# Shaping a nanobody against a putative redox protein

The target is a putative redox protein from Hyphomicrobiales, annotated as a regulator of disulfide bond formation. The sequence used here may be a single domain of it.

Target sequence: MNFDAELDTLGLQCPLPVLKARKRLGEMPAGAVLCLVSDDPLSAIDVPFFCSEAGHELLSSVTEGSAISFLIRKRP

The site has two parts. A helical surface presents hydrophobic Pro41, Leu42, Ala44, Ile45, Pro48 and Phe49, with acidic Asp40, Asp46 and Glu53 nearby. Beside it, strands contribute Leu58, Ser60, Ser61, Thr63, Ile68 and Phe70.

Starting nanobody: EVQLVESGGGVVQPGGSLRLSCAASGFTLSEYIMYWYRQAAGIERELIASIIPDGRTRYVKSVKGRFTISRDNSENTMYLQMNSLRAEDTGLYYCAKTQQPFGSKEFDLTRENLYWGQGTLVTVSS

Structure prediction before any mutation:
């Protein structure tokens, strides 16, 4: 899946991955796609929560080892 | 066959308590991300609580401190303890699970790919 920006949050614990994603998405135009990478297992529930609350679209999640890559489309 | 069966809903006065159950069959509940959602009339389903296999949880702000998600792995059942209930908590409560076990390569966290139970009704009225 193609994306417009990548945000590496490996080694960071929740809520930091979501806080950083919120900031980066705020700098991106509507419809742009952020790839958020996290290795905190709690991101698997924090990220969907954030997308739901903020109105962003969670397009996909892919696990590779201990890391999860989320594709998030910024709301219009 | 995968099944999620909610129970424990009912009518309760404000300030009261209820404990909802989500009995799972056809899979090992503790290997999946499990959710509680609720739906008030005329509103889309709202995610309210989650638990991951290692036992860590998340809650929306409106229920944090009042609701507690837990599970009993020997009974393959998840619970939602609801305390200090308010009129705005009225709605149909669903449990849901991810399609794949936590940590799977094709792990899909999108809402459209959750397995849902049938729901149990909670009414908070004076």
């Amino acid at each position: 899946m193609n994306f417009d920006a990548e945000l590496d949050t490996l080694g960071l614990q929740c809520p930091l991955p979501v806080l950083k994603a919120r900031k980066r998405l705020g700098e991106m135009p509507a419809g742009a796609v952020l790839c958020l990478v996290s290795d905190d297992p709690l991101s698997a529930i924090d990220v969907p929560f954030f997308c739901s609350e903020a109105g962003h679209e969670l397009l996909s999640s892919v696990t590779e080892g201990s890391a999860i890559s989320f594709l998030i489309r910024k709301r219009p | 066959e995968v099944q999620l069966v909610e129970s424990g809903g009912g009518v309760v006065q404000p300030g009261g308590s209820l404990r909802l159950s989500c009995a799972a069959s056809g899979f090992t509940l503790s290997e999946y991300i499990m959710y509680w959602y609720r739906q008030a009339a005329g509103i889309e389903r709202e995610l309210i609580a989650s638990i991951i296999p290692d036992g860590r949880t998340r809650y929306v702000k409106s229920v944090k401190g009042r609701f507690t998600i837990s599970r009993d792995n020997s009974e393959n059942t998840m619970y939602l303890q609801m305390n200090s209930l308010r009129a705005e908590d009225t709605g149909l409560y669903y449990c849901a699970k991810t399609q794949q076990p936590f940590g799977s390569k094709e792990f899909d966290l999108t809402r459209e790919n959750l397995y849902w139970g049938q729901g149990t009704l909670v009414t908070v009225s004076s």

Numbering runs sequentially along each chain and follows no antibody scheme. All substitutions are in the nanobody, and each mutant is made from and compared with the current lead, the best design so far. The structures and binding effects described here are computed predictions, not measurements.

## 1. Ile52→Phe and Thr110→Leu

Q: Ile52 in CDR2 rests on target Pro41, Leu42 and Ile45, and Thr110 in CDR3 on target Leu58. Would you expect Ile52→Phe with Thr110→Leu to loosen the nanobody's hold?

A: Yes, the predicted hold loosens, and the lead stays. The mutant cannot be placed reliably on the target. Phenylalanine may be too bulky against the helix, but either substitution could be responsible.

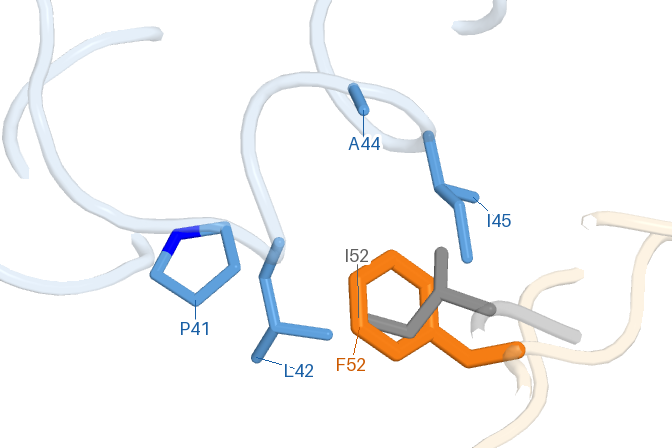
Ile52→Phe beside target Pro41, Leu42, Ala44 and Ile45, with the old side chain gray, the new one orange and target residues blue. Throughout, dashed lines are the polar contacts of just the one model drawn; some don't hold up in repeat predictions, and the text doesn't count them.

## 2. Tyr35→Val and Ile52→Tyr

Q: Tyr35 in CDR1 grazes target Ala44 and Ile45, on the hydrophobic patch that Ile52 also meets. Give a verdict on Tyr35→Val with Ile52→Tyr: tighter, looser, or the same binding?

A: Looser, by prediction, so neither is kept. The binding geometry is uncertain. Another setback with a ring at position 52 suggests limited room, though losing Tyr35 could also matter.

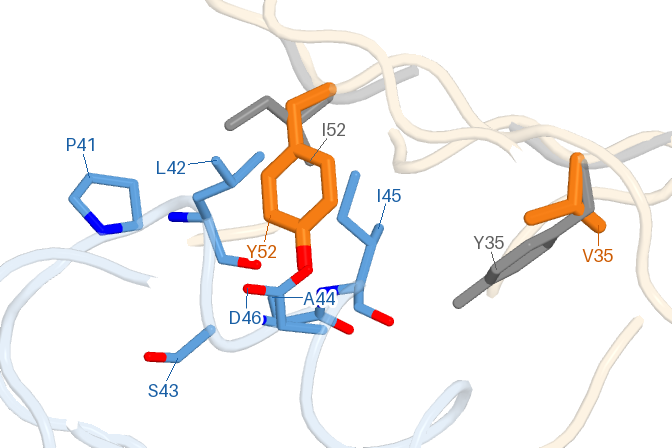
Ile52→Tyr and Tyr35→Val, laid onto the earlier design's pose, beside target Pro41 through Asp46.

## 3. Arg56→Tyr and Leu109→Trp

Q: Arg56 in CDR2 forms a salt bridge with target Asp40 and leans on target Leu42. Leu109 in CDR3 nestles among target Ala44, Pro48, Ser61 and Phe70, with a backbone hydrogen bond to that serine. Any binding benefit from Arg56→Tyr with Leu109→Trp?

A: None. The pair is a predicted liability and is dropped. No dependable pose emerges. The lost charge or crowding by tryptophan could each explain it.

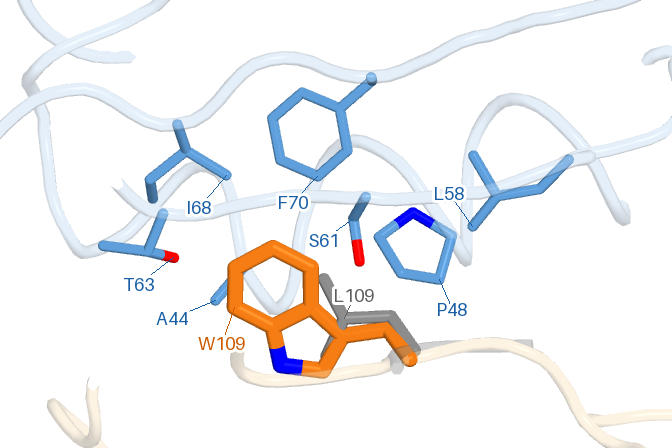
Leu109→Trp among target Ala44, Pro48, Ser61, Ile68 and Phe70.

## 4. Gly103→Asp

Q: Gly103 in CDR3 only brushes target Thr63. What is the verdict on Gly103→Asp?

A: Detrimental to predicted binding, so glycine stays. The mutant's placement is too uncertain to read contacts from. The loop may need a backbone shape that glycine adopts more easily than other residues.

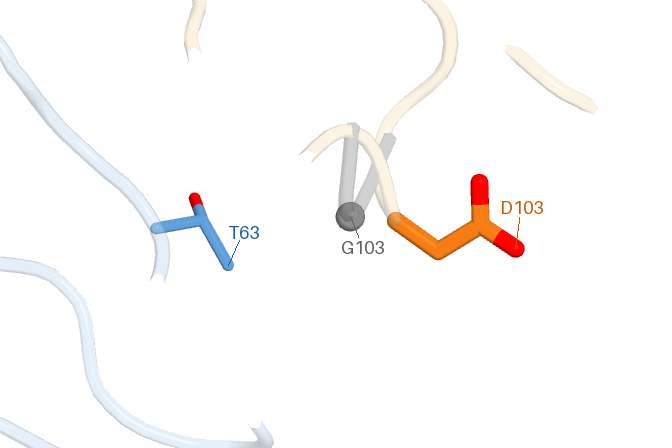
Gly103→Asp, laid onto the earlier design's pose, near target Thr63.

## 5. Asp108→Asn

Q: Asp108 in CDR3 makes glancing contact with target Ser61. Would you expect Asp108→Asn to loosen the hold?

A: No, the modelled hold is about the same, and the lead is unchanged. Asparagine skims target Ser60 and Ser61. Since it keeps the shape while removing the charge, that charge seems to matter little.

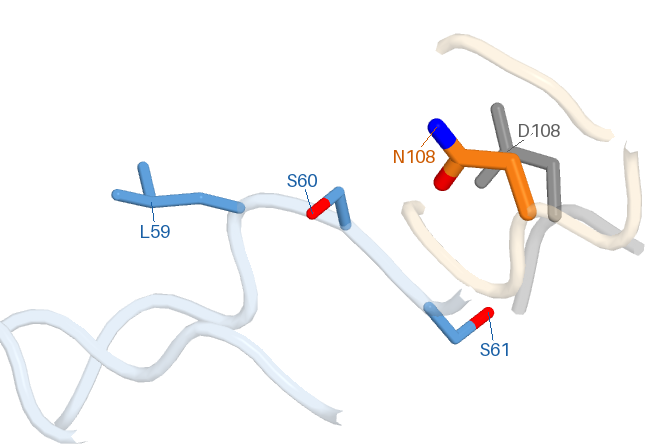
Asp108→Asn beside target Leu59, Ser60 and Ser61.

## 6. Ile52→Leu and Thr57→Tyr

Q: In CDR2, Ile52 lies against target Pro41, Leu42 and Ile45, while Thr57 just reaches the last two. Is binding tighter, looser, or the same with Ile52→Leu and Thr57→Tyr?

A: Tighter, as computed, and this mutant becomes the current lead. Leu52 sits on target Leu42 and Ile45, and Tyr57 grazes the latter. The contacts do not explain the gain. Leucine's different branching may fit better, or tyrosine may steady CDR2.

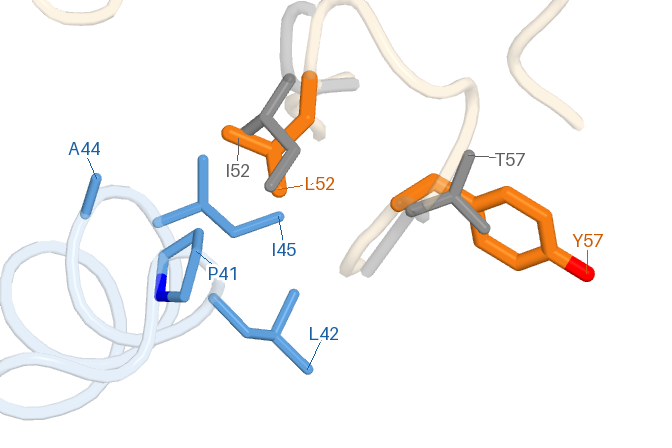
Ile52→Leu and Thr57→Tyr with target Pro41, Leu42, Ala44 and Ile45.

## 7. Ile33→Met and Leu52→Thr

Q: Ile33 in CDR1 presses on target Ala44 and Ile45, and Leu52 on target Leu42 and Ile45. Any binding benefit from Ile33→Met with Leu52→Thr?

A: None. This is a large predicted liability, and the lead stands. No trustworthy pose is found. Small, polar threonine probably covers the hydrophobic patch poorly, though flexible methionine may share the blame.

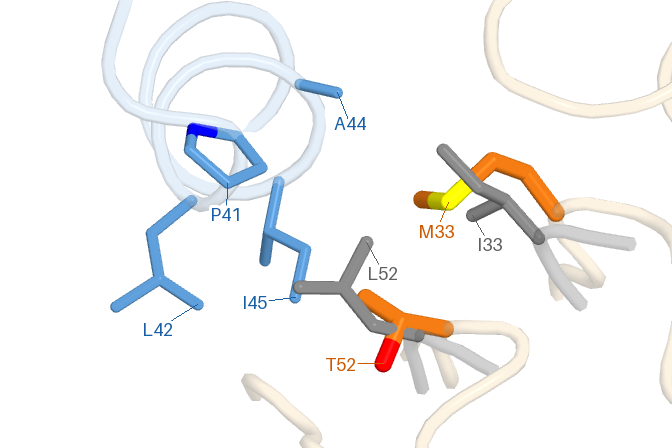
Leu52→Thr and Ile33→Met with target Pro41, Leu42, Ala44 and Ile45.

## 8. Glu106→Asn and Asp108→Ser

Q: In CDR3, Glu106 has no lasting target contact and Asp108 brushes target Ser61. Your verdict on Glu106→Asn with Asp108→Ser?

A: Beneficial in the prediction, and both join the current lead. The contacts hardly change, so they offer no explanation. Shedding two negative charges may help near an acidic site, but neutralizing position 108 alone made little difference, which points toward position 106 or serine's smaller size.

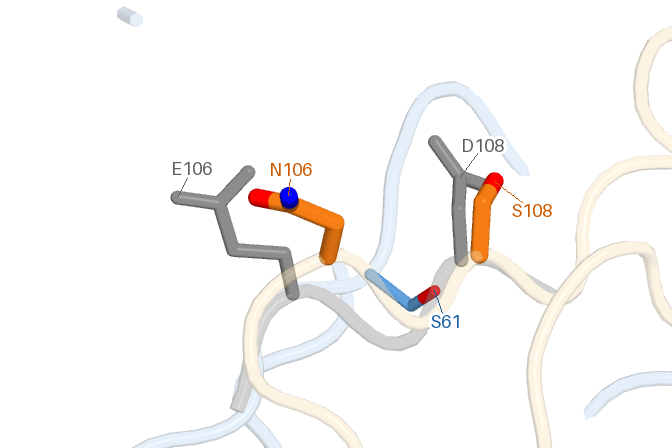
Asp108→Ser and Glu106→Asn, shown with target Ser61.

## 9. Leu52→Ile and Tyr57→Thr

Q: Leu52 covers target Leu42 and Ile45, and Tyr57 lightly meets the latter. Would you expect Leu52→Ile with Tyr57→Thr, restoring the original CDR2, to loosen the hold?

A: Yes, the predicted hold loosens greatly, and the reversal is discarded. Ile52 regains target Pro41, while nanobody Ser50 picks up target Phe49 and nanobody Leu109 target Pro48. Added contacts evidently need not mean a better fit.

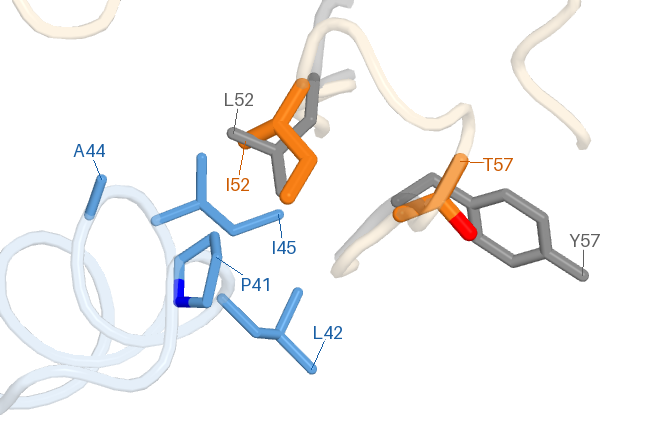
Leu52→Ile and Tyr57→Thr beside target Pro41, Leu42, Ala44 and Ile45.

## 10. Arg56→Lys and Leu109→Tyr

Q: Arg56 pairs with target Asp40 and rests on target Leu42. Leu109 fits against target Ala44, Ser61 and Phe70. Give a verdict on Arg56→Lys with Leu109→Tyr: tighter, looser, or the same?

A: Far looser, by prediction, with no reliable pose, so the lead stays. Lysine keeps the positive charge, which casts suspicion on an aromatic ring at position 109, as in mutant 3. Both mutants also lose arginine, however, so the cause is not isolated.

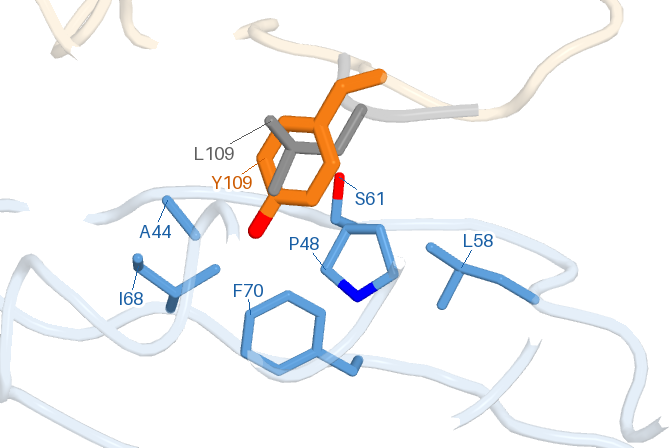
Leu109→Tyr among target Ala44, Pro48, Ser61, Ile68 and Phe70.

## 11. Gly103→Tyr

Q: In the current lead, Gly103 makes no consistent contact with the target. Any binding benefit from Gly103→Tyr?

A: None. It is a computed liability and is not kept. Tyrosine finds no steady partner either. With both an acidic and an aromatic replacement faring worse, glycine's small size or backbone freedom probably serves the loop.

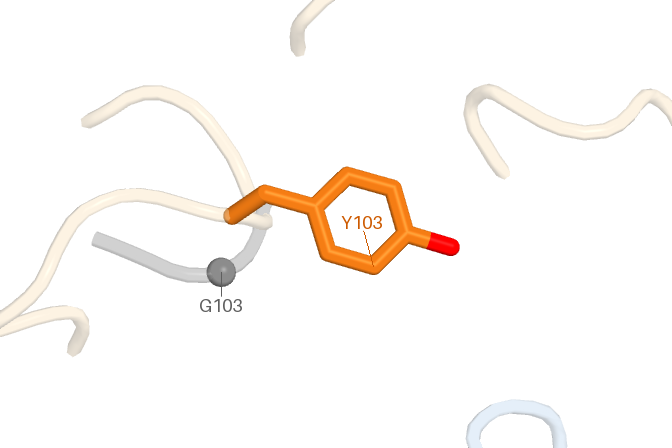
Gly103→Tyr, with no target residue close enough to be drawn.

## 12. Ser104→His

Q: Ser104 in CDR3 just reaches target Thr63. What is the verdict on Ser104→His?

A: Neutral for predicted binding, so serine remains. Histidine makes the same faint contact, suggesting that this peripheral position has spare room but little to grip.

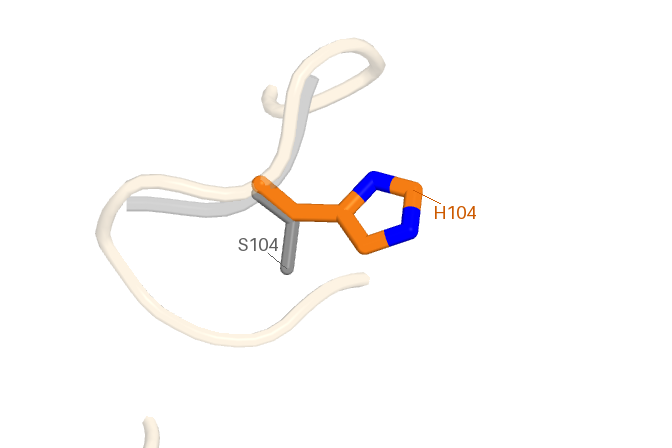
Ser104→His, with no target residue near enough to appear.

## 13. Phe107→Leu

Q: Phe107 in CDR3 skims target Ser61 and Thr63. Would you expect Phe107→Leu to loosen the hold?

A: No, it tightens the predicted hold, and this mutant becomes the current lead. Leu107 keeps the same light contacts. Elsewhere, nanobody Leu109 gains target Ile68, while nanobody Ile33 loses target Ile45. The smaller side chain may let CDR3 settle better against the strands.

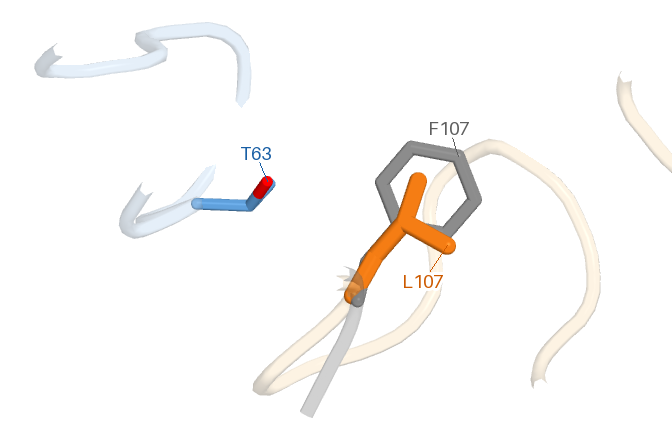
Phe107→Leu near target Thr63.

## 14. Ser50→Ile

Q: Ser50 in CDR2 sits against target Ile45 and Phe49. Does Ser50→Ile give tighter, looser, or the same binding?

A: Much looser in the model, so serine stays. Isoleucine adds target Pro48, but nanobody Arg58 loses its packing against target Asp46. Framework Val60 and Lys61 also lose, respectively, their packing and backbone hydrogen bond with target Glu53. The extra bulk probably wedges the neighbouring surfaces apart.

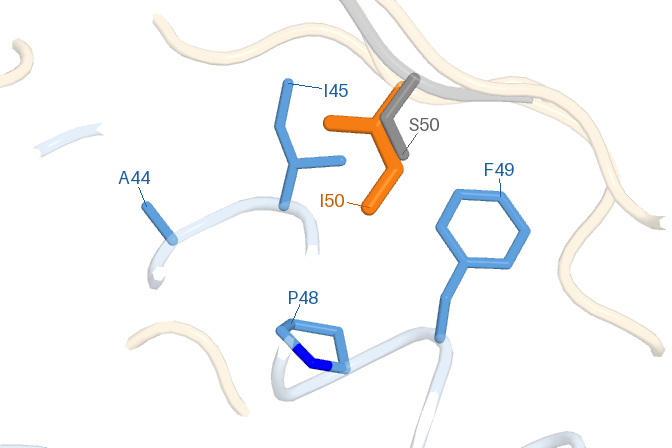
Ser50→Ile against target Ala44, Ile45, Pro48 and Phe49.

## 15. Thr110→Tyr

Q: Thr110 lies on target strand residues Leu58 and Ser60. Any binding benefit from Thr110→Tyr?

A: None. It is a major predicted liability and is dropped. Tyrosine only grazes target Glu57 and Leu58, and nanobody Leu109 loses target Ile68. The ring seems too large for threonine's place and may shift its neighbour too.

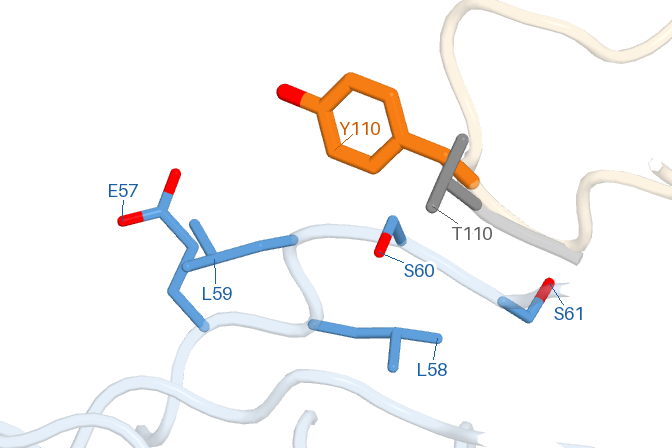
Thr110→Tyr alongside target Glu57 through Ser61.

## 16. Leu52→Ile and Asn106→Arg

Q: Leu52 rests on target Leu42 and Ile45, while Asn106 has no steady target partner. Your verdict on Leu52→Ile with Asn106→Arg?

A: Detrimental to computed binding, and the lead stands. Ile52 adds target Pro41, Arg106 finds no lasting contact, and nanobody Arg56 recovers a salt bridge to target Asp40 that the lead now lacks. These gains do not explain the decline. A preference for leucine at position 52 would fit, but Arg106 could also be at fault.

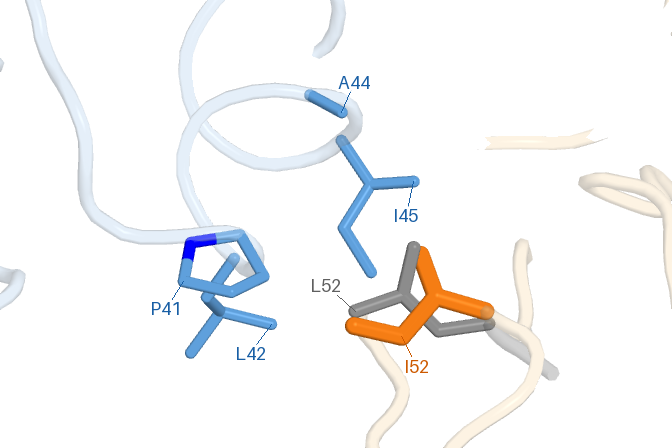
Leu52→Ile beside target Pro41, Leu42, Ala44 and Ile45.

## 17. Leu52→Ile and Tyr57→Thr

Q: Leu52 still meets target Leu42 and Ile45, and Tyr57 brushes the latter. With Leu107 now in the nanobody, would you expect Leu52→Ile and Tyr57→Thr to loosen the hold?

A: Yes, the predicted hold again loosens sharply, and neither is kept. Both positions retain their partners, so the contacts give no reason. The loss exceeds that in mutant 16, hinting that Tyr57 contributes, though it is never changed alone.

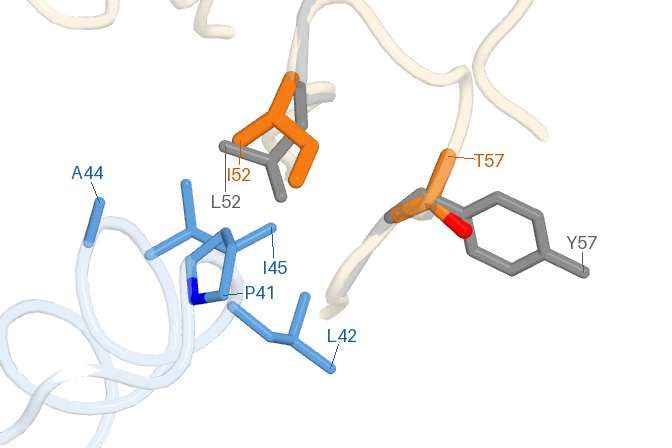
Leu52→Ile and Tyr57→Thr with target Pro41, Leu42, Ala44 and Ile45.

## 18. Arg58→Tyr

Q: Arg58 in CDR2 stretches across target Ile45, Asp46 and Phe49, forming a salt bridge with the aspartate. Give a verdict on Arg58→Tyr: tighter, looser, or the same?

A: Far looser, as modelled, so arginine stays. Tyrosine lies against the same residues but cannot form the salt bridge. The charge pairing is therefore likely to be much of arginine's value.

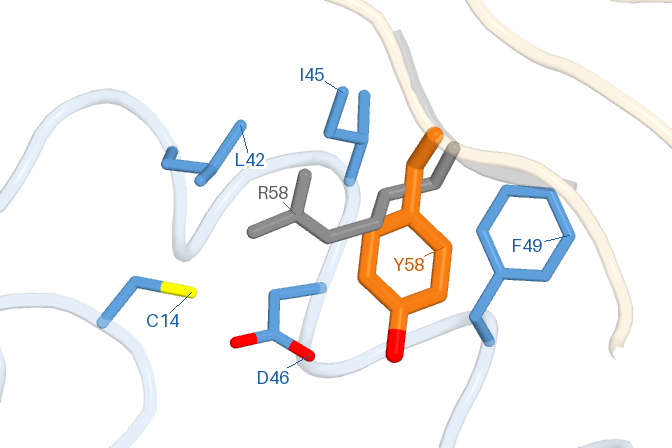
Arg58→Tyr near target Leu42, Ile45, Asp46 and Phe49.

## 19. Arg58→Ser and Leu109→Val

Q: Arg58 pairs with target Asp46, and Leu109 nestles among target Ala44, Ser61, Ile68 and Phe70. Any binding benefit from Arg58→Ser with Leu109→Val?

A: None. The pair is a large predicted liability and is discarded. Ser58 replaces the salt bridge with a hydrogen bond. Val109 keeps the backbone bond to target Ser61 but packs only against target Pro48, and nanobody Phe102 loses target Ala44. Both new side chains may be too short, though their effects cannot be separated.

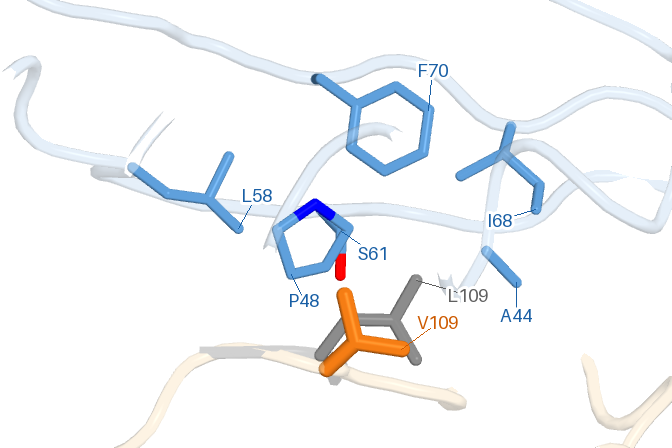
Leu109→Val among target Ala44, Pro48, Ser61, Ile68 and Phe70.

## The final design

Mutant 13 is the best overall, and its predicted binding is far better than that of the starting nanobody. It carries Ile52→Leu, Thr57→Tyr, Glu106→Asn, Phe107→Leu and Asp108→Ser, and its interface is modelled with confidence.

Final sequence: EVQLVESGGGVVQPGGSLRLSCAASGFTLSEYIMYWYRQAAGIERELIASILPDGRYRYVKSVKGRFTISRDNSENTMYLQMNSLRAEDTGLYYCAKTQQPFGSKNLSLTRENLYWGQGTLVTVSS

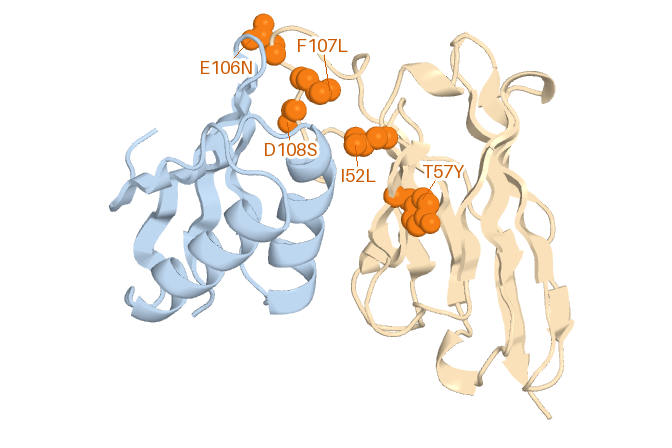
The whole final complex, with the target pale blue, the nanobody pale orange and side chains that differ from the start as orange spheres.

## What this target wants from a binder

On the helical surface, the predictions favor closely fitted side chains and a well-placed positive charge. Nanobody Leu52 covers target Leu42 and Ile45, small Ser50 fits against target Ile45 and Phe49, and Arg58 pairs with target Asp46. Around them, nanobody Phe102 meets target Pro41 and Ala44, and nanobody Arg56 leans on target Leu42. In the framework, Leu47 lies on target Pro48 and Phe49, while Val60 and Lys61 engage target Glu53.

Toward the strands, the predictions favor a medium aliphatic side chain at nanobody position 109, where leucine reaches target Ala44, Ile68 and Phe70 and makes a backbone hydrogen bond to target Ser61. They also favor compact Thr110, flexible Gly103 and leucine over phenylalanine at position 107 in the same loop. The nanobody's Leu52 with Tyr57, and Asn106 with Ser108, are supported as pairs.

The predictions argue against added bulk at nanobody positions 50 and 110, replacing Gly103, and giving up Arg58. Aromatic rings or shorter side chains at positions 52 and 109 also look unfavorable, although that evidence comes only from paired substitutions.